A nanobody against a SiaC family protein

The target was a SiaC family regulatory phosphoprotein domain-containing protein from Bacteroidota, possibly represented here by a single domain. Its site was largely helical, with hydrophobic side chains lying beside an acidic stretch.

Target sequence: MNPIKIEGTEDTPAVCLDKTIGVFEVSGRSLPEDAAGFYAPILKWLENYAADPNPKTEFTIKLEYFNTASSKLLLDLLTRLEKISNAKILWYSYEDDEDMQEAGQEFSELVEVPFELKNF

Starting nanobody: QVQLQESGGGLVQPGGSLRLSCAASGFTFRGNPMYWVRQAPEKGLEWVSTIFRFLGFTYYKDSVKGRFTVSRDNAKNTLYLQMNSLKPEDAAQYYCAKGLGDHVKGRVADVDLLYRGQGTQVTVSS

The predicted pose of the binder on its target:
């Protein structure tokens, strides 16, 4: 399956989804004007990936900020990982960013996938 | 000590509305996801709604989606359930609930893993 590689902007995250090299990462800032449109190809890619996943999947979230519209799409994204055997989510936050740490903790309570809460 | 006190139940006609309240104390209310569960006569407890503490996500049993709205006021340590377009099948004892211990129990509560109050009765009849 073809990889996704999206370069980040000031308002949209960088995305790298590559089954062959085992990289699954979303990073930067998420304030897209059309959150559903931005995340749609990512959600579709994950749905296709879930049909024949790698033996291990480590999905990395390195977001410095996200708005409310993005939080709904992030929940959809992370929920797609529930159907993937041996998946885990690596959630990064700065040590002094209590809001991002709390968001990671709450996402870990919302989805049935193991989380590792890490610092940058 | 955890205390949950439900109120606002009563008798309404089909299609009517009620607003349930739950006063909470004895724990850090704003740090906990909160739940509504209900029990009809001769039936087990069933999950109705969940509201999370930080990101604001809410979840509903399919049969109440679009009719019920869960909300919370952290300043008043109070959980609410606005029930609109009530049907006879909504008649039940309604309970406010939180998870046992320090761990969150997910979007849909396992009702056996909840601490709940005494409940408030909702009756729907013409």
């Amino acid at each position: 399956m073809n990889p996704i590689k999206i370069e980040g902007t000031e308002d949209t995250p960088a995305v790298c989804l590559d089954k062959t090299i085992g990289v699954f990462e979303v990073s930067g800032r998420s304030l897209p004007e059309d959150a559903a449109g931005f995340y749609a190809p990512i959600l579709k890619w994950l749905e296709n990936y879930a049909a024949d996943p790698n033996p291990k999947t480590e999905f990395t979230i390195k977001l410095e900020y996200f708005n409310t519209a993005s939080s709904k799409l992030l929940l959809d994204l992370l929920t797609r990982l529930e159907k993937i055997s041996n998946a885990k989510i690596l959630w990064y936050s700065y040590e002094d960013d209590e809001d991002m740490q709390e968001a990671g903790q709450e996402f870990s309570e919302l989805v049935e996938v193991p989380f590792e809460l890490k610092n940058f | 000590q955890v205390q949950l006190q439900e109120s606002g139940g009563g008798l309404v006609q089909p299609g009517g509305s009620l607003r349930l309240s739950c006063a909470a104390s004895g724990f850090t209310f704003r740090g906990n996801p909160m739940y509504w569960v209900r029990q009809a006569p001769e039936k087990g407890l069933e999950w109705v709604s969940t509201i999370f503490r930080f990101l604001g996500f809410t979840y509903y049993k399919d049969s109440v989606k679009g009719r019920f709205t869960v909300s919370r006021d952290n300043a008043k340590n109070t959980l609410y359930l606005q029930m609109n377009s009530l049907k006879p099948e909504d008649a039940a004892q309604y309970y406010c609930a939180k998870g046992l211990g320090d761990h969150v129990k997910g979007r849909v509560a396992d009702v056996d893993l909840l601490y709940r109050g005494q409940g408030t009765q909702v009756t729907v009849s013409s």

All structures were computed rather than measured, so every effect on binding is a prediction. Residues are numbered sequentially along each chain.

The starting design, the first reference, engaged mainly through its CDR2 loop. Binder Phe52, Phe57 and Tyr59 gathered around target Leu110, while binder Leu55 lay against target Phe66, Ala103, Glu106 and Phe107. From CDR3, binder Arg107 hydrogen-bonded to target Thr79 and the Leu110 backbone. Each trial modified the reference, meaning the best design so far, and only improvements were carried forward.

The first trial combined F52L, R53T, F54Y and G106H, and the modelled interface deteriorated sharply. Binder Arg53 had formed salt bridges with target Glu102 and Glu109, and the phenylalanines flanking it had supplied packing. The variant could not be placed reliably, so the loss could not be traced to any one change.

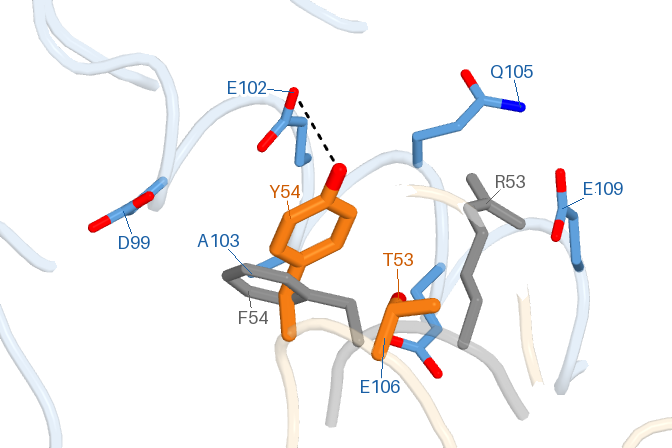
F54Y and R53T near target Asp99, Glu102, Glu106 and Glu109, with old side chains gray, new ones orange and target residues blue. The close-ups each come from a single predicted structure, whose polar contacts are dashed; the text goes by what most predictions agree on, which may be fewer bonds.

Together, F52N, F54Y, L55Y and V104L were predicted to weaken binding greatly. No dependable pose emerged. Asparagine removed a ring from target Glu106 and Leu110, and tyrosine may have been too bulky for the niche of binder Leu55, but neither effect was isolated.

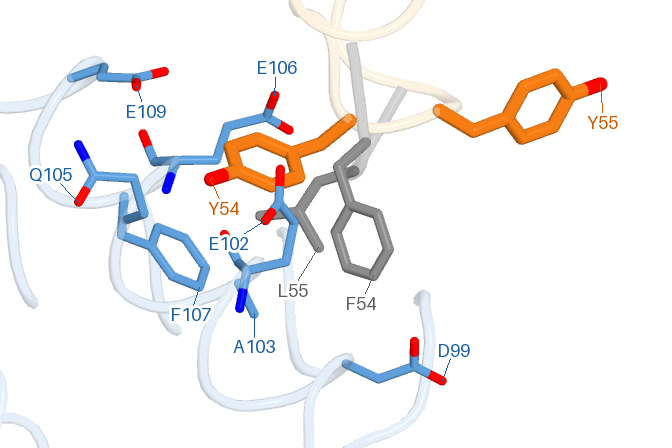
F54Y and L55Y, laid onto the earlier pose, near target Ala103, Glu106 and Phe107.

V104A alone left the modelled interface about the same. Neither valine nor alanine at this CDR3 position held a steady contact with the target, and the reference kept valine.

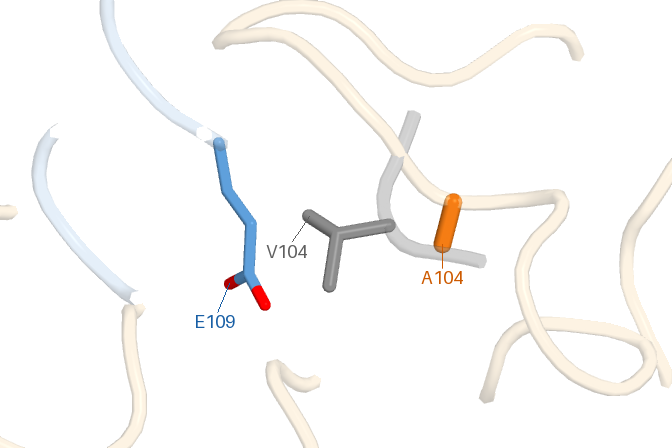
V104A beside target Glu109.

With F57G, the nanobody was far less likely to bind, by the model. The ring had rested against target Ser71, Lys72, Leu75, Phe107 and Leu110, and without it the binding orientation became uncertain. Glycine offers no side chain to bury and loosens the backbone, which suggested that Phe57 served as an anchor.

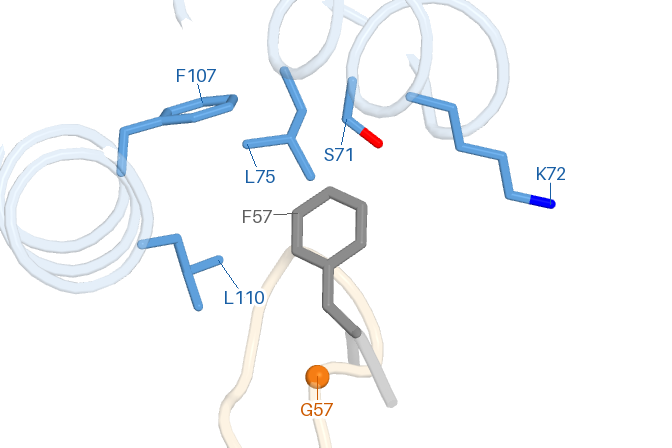
F57G among target Ser71, Lys72, Leu75, Phe107 and Leu110.

The next trial joined F52D, Y59V, V104A and G106D, and predicted binding weakened severely. Binder Phe52 and Tyr59 had covered target Leu110, while binder Gly106 grazed target Glu109. Lost aromatic packing and repulsion between the new aspartates and the target's glutamates were both plausible, though no reliable pose was available to distinguish them.

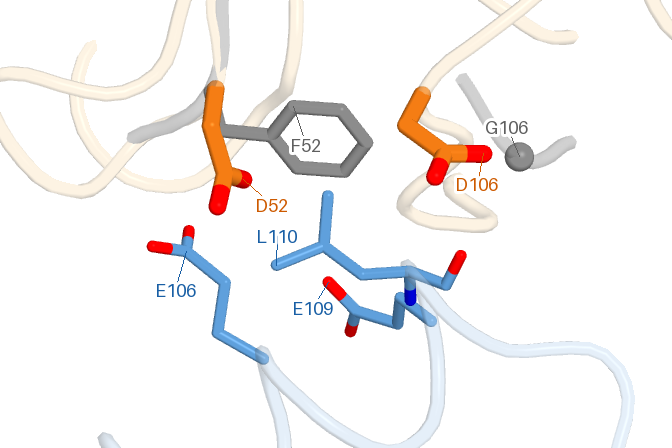
F52D and G106D, laid onto the earlier pose, near target Glu106, Glu109 and Leu110.

Under F52N, F57L, Y59R and R107M, the modelled interface deteriorated greatly. These changes replaced the rings around target Leu110 and removed the arginine group that had donated hydrogen bonds nearby. The new contacts could not be established, nor the cost of each change.

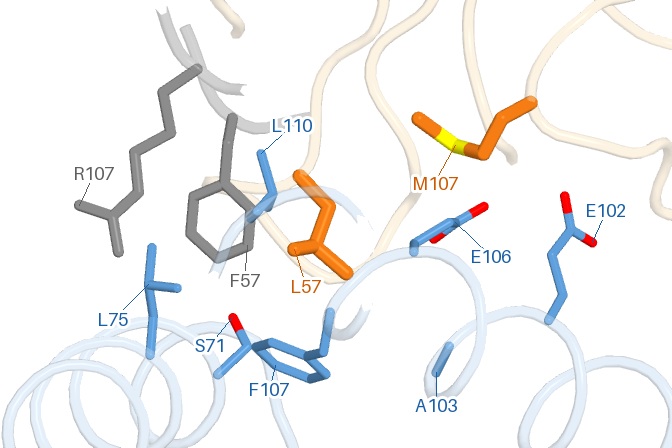
F57L and R107M with target Leu75, Phe107 and Leu110.

The combination of F52Y, R53P, F54K and G99N was predicted to strengthen binding. Binder Phe54 had lain against target Asp99, Glu102 and Ala103. Lysine still packed against the acids and added salt bridges to them, a seemingly better match for a charged surface. Binder Tyr52 kept the old ring's contacts and also reached target Glu109. Binder Pro53 gave up arginine's salt bridges and backbone hydrogen bond, only brushing target Glu106, while binder position 99 had no steady contact before or after. The credit belonged to the set, which became the reference.

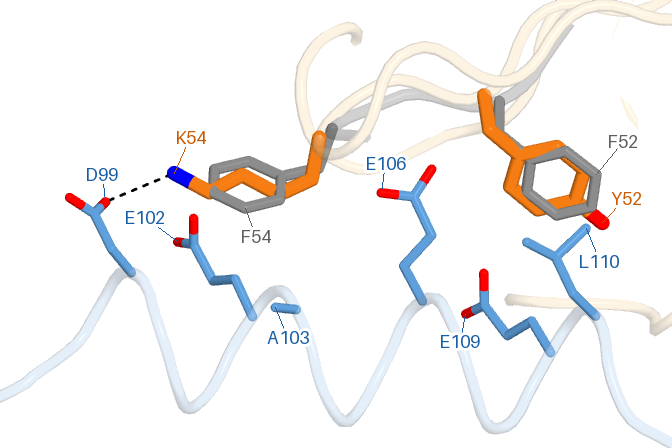
F54K and F52Y with target Asp99, Glu102, Glu106, Glu109 and Leu110.

R30S, in CDR1, made no appreciable difference to predicted binding. Neither side chain engaged the target consistently in this setting, and arginine stayed.

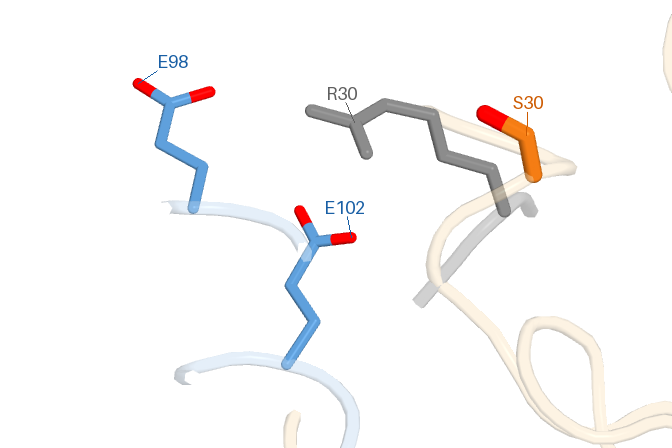
R30S near target Glu98 and Glu102.

A variant carrying K54N, L55R, F57N and H103R was much less likely to bind, by the model. It lacked the lysine that had paired with target Asp99 and Glu102, and the histidine that had hydrogen-bonded to target Glu109. Its placement was unresolved, but charged or polar groups at binder positions 55 and 57 probably suited the hydrophobic patch poorly.

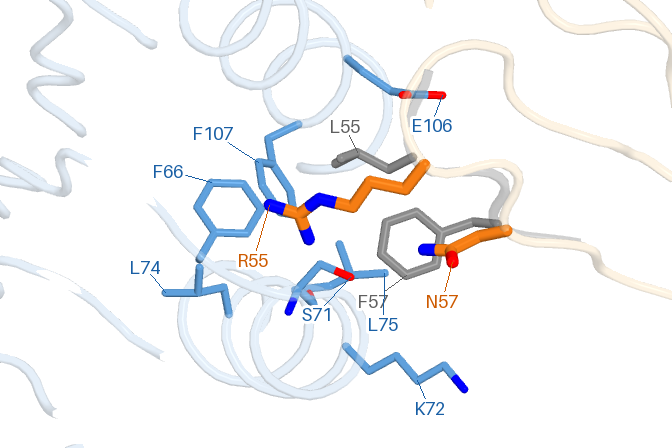
F57N and L55R, laid onto the earlier pose, near target Phe66, Leu75 and Phe107.

When P53R, K54Y, F57Y and H103T were made together, the modelled interface deteriorated steeply, leaving no trustworthy pose. Restoring binder Arg53 did not rescue the set. Tyrosine at binder position 54 could not reproduce lysine's salt bridges, and at 57 it may have pushed a hydroxyl into nonpolar surroundings.

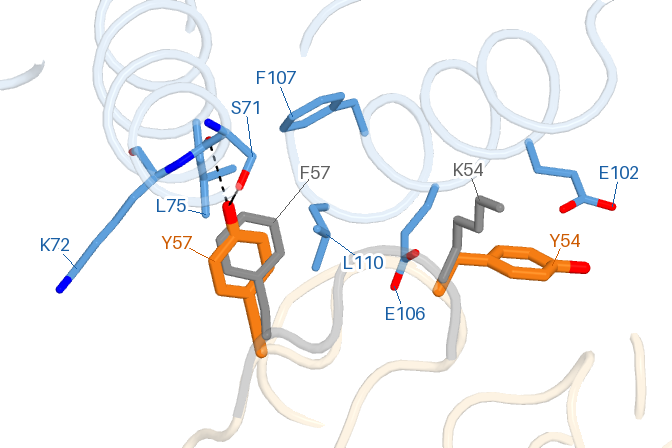
F57Y and K54Y with target Leu75, Glu102, Phe107 and Leu110.

G56A with G106R was predicted to weaken binding. Binder position 56 remained in marginal contact with target Glu106. Binder Gly106 had shared a backbone-to-backbone hydrogen bond with target Glu109, whereas arginine formed a salt bridge with target Glu112. Binder Lys54 also stopped packing against target Glu102. The new charge pair apparently did not repay these losses, although either glycine might have mattered for loop shape.

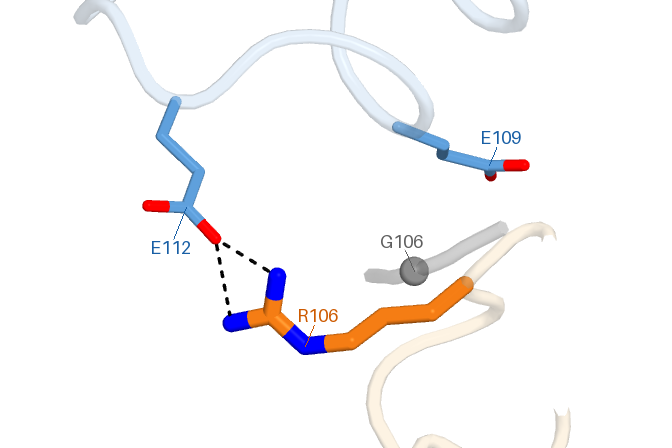
G106R near target Glu109 and Glu112.

With G31K, the modelled interface improved, and the variant became the reference. Glycine at this CDR1 position had no persistent contact, while lysine just reached target Glu102. So light a touch explained little, but attraction to the acidic stretch may have helped.

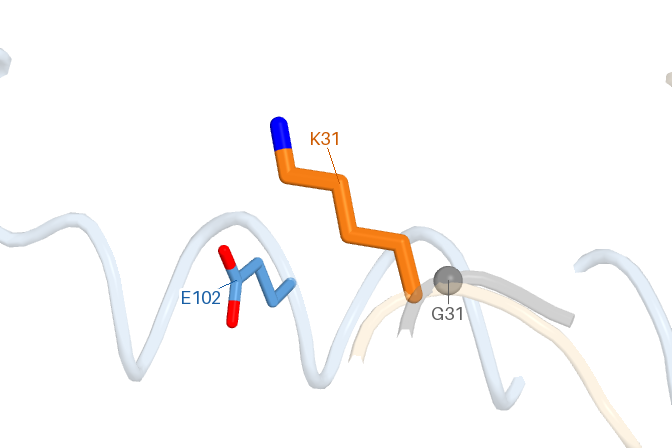
G31K beside target Glu102.

G101S and V108R, both in CDR3, made the nanobody more likely to bind, by the model, and were carried forward. Neither position contacted the target steadily, before or after. Elsewhere, binder His103 gained packing and a hydrogen bond with target Gln105, and binder Arg107 regained its bond to the target's Leu110 backbone. Packing was lost between binder Lys54 and target Glu106, and between binder Leu55 and target Ala103. The benefit was probably indirect, perhaps through a resettling of the loop.

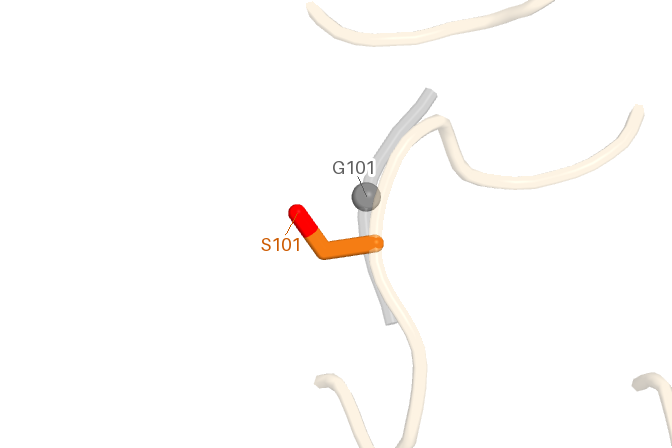
G101S, with no target residue close enough to be drawn.

V104A, tried again on this reference, was predicted to weaken binding. Both side chains merely skimmed target Glu109, but the neighbours were affected. Binder His103 lost its packing against target Gln105 and its hydrogen bond to target Glu109, and binder Lys105 lost its bond to the target's Val111 backbone, although binder Leu55 recovered contact with target Ala103. Valine, dispensable earlier, may now have been supporting a more closely engaged loop.

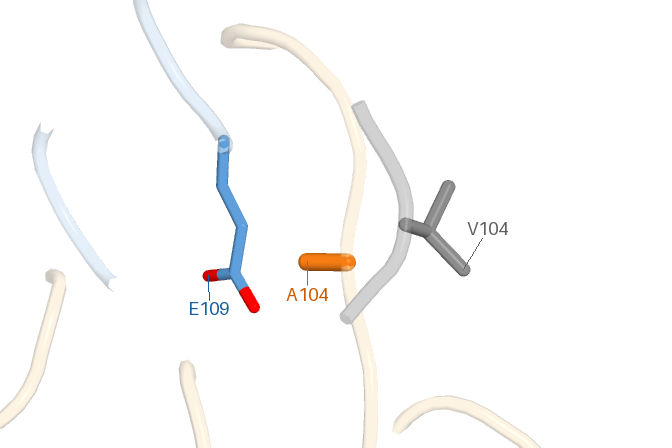
V104A next to target Glu109.

After K54R, F57Y, Y59W and G106N, the modelled interface deteriorated drastically and no pose was secure. The changes in CDR2 preserved charge or aromatic character, but every replacement was larger. Crowding around target Leu110 or disturbance of the backbone bond to target Glu109 could have contributed.

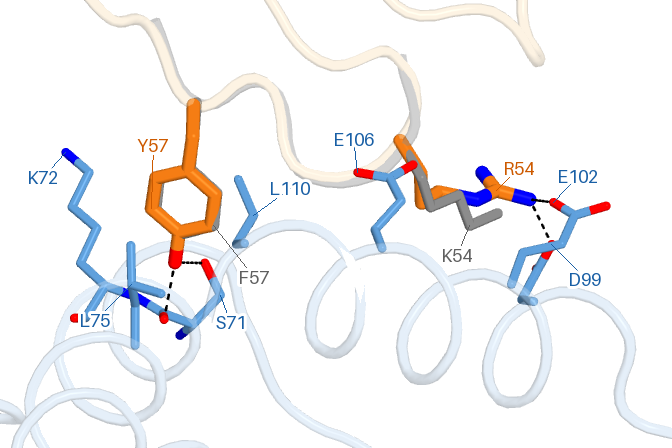
F57Y and K54R with target Leu75, Asp99, Glu102 and Leu110.

R30Y paired with R107G was predicted to weaken binding greatly. In this reference, binder Arg30 formed a salt bridge with target Glu102, and binder Arg107 bonded to target Thr79 and the Leu110 backbone. Neither replacement held a steady contact. The neutral R30S result dated from before that salt bridge appeared, so either lost arginine could have mattered.

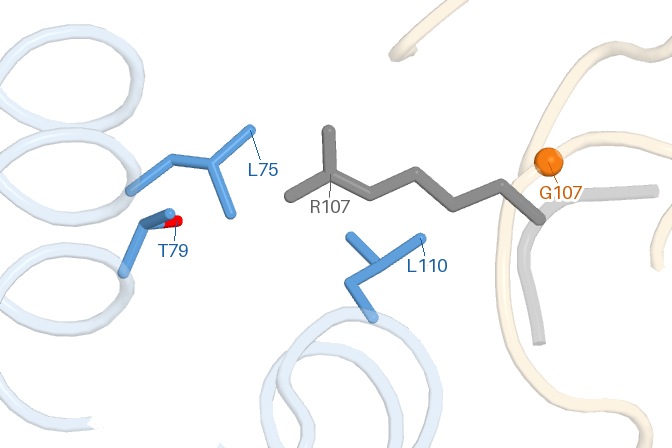
R107G near target Leu75, Thr79 and Leu110.

The best design overall came from the thirteenth trial and carried G31K, F52Y, R53P, F54K, G99N, G101S and V108R. By the model, it was far more likely to bind than the start, and its interface was predicted with confidence.

Final nanobody: QVQLQESGGGLVQPGGSLRLSCAASGFTFRKNPMYWVRQAPEKGLEWVSTIYPKLGFTYYKDSVKGRFTVSRDNAKNTLYLQMNSLKPEDAAQYYCAKNLSDHVKGRRADVDLLYRGQGTQVTVSS

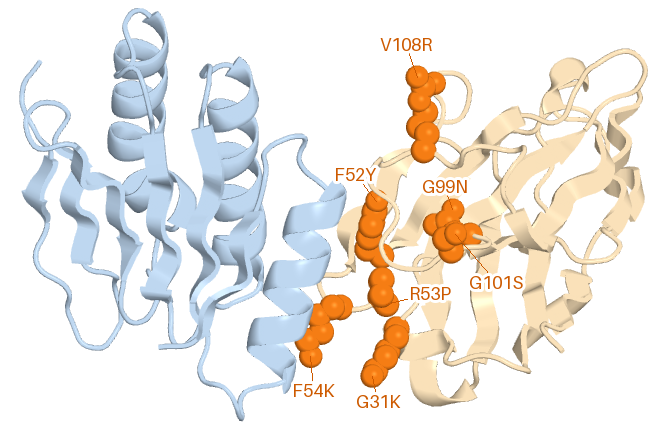
The whole final complex, with the target pale blue, the binder pale orange and side chains that differ from the start as orange spheres.

The predictions favored a hydrophobic centre bordered by positive charge. At the centre, binder Phe57 covered target Ser71, Lys72, Leu75 and Leu110, and its importance was supported by a single change. Binder Leu55 met target Phe66 and Phe107, while aromatic rings at binder positions 52 and 59 lay against target Leu110. Along the acidic stretch, binder Lys54 paired with target Asp99 and Glu102, binder Arg30 with target Glu102, and binder Lys31 ultimately with target Glu98.

In CDR3, the predictions favored a hydrogen-bonding loop with Val104 retained. Binder His103 bonded to target Gln105 and Glu109, binder Lys105 to the target backbone at Ser108 and Val111, binder Gly106 to that at Glu109, and binder Arg107 to target Thr79 and the Leu110 backbone. Removing the Phe57 ring or trimming Val104 in the engaged loop was disfavored. So, on the less specific evidence of combined changes, were acids facing the target's glutamates, polar or bulkier replacements at binder positions 55 and 57, any tested substitute for binder Gly106, and the loss of binder Lys54 or Arg107.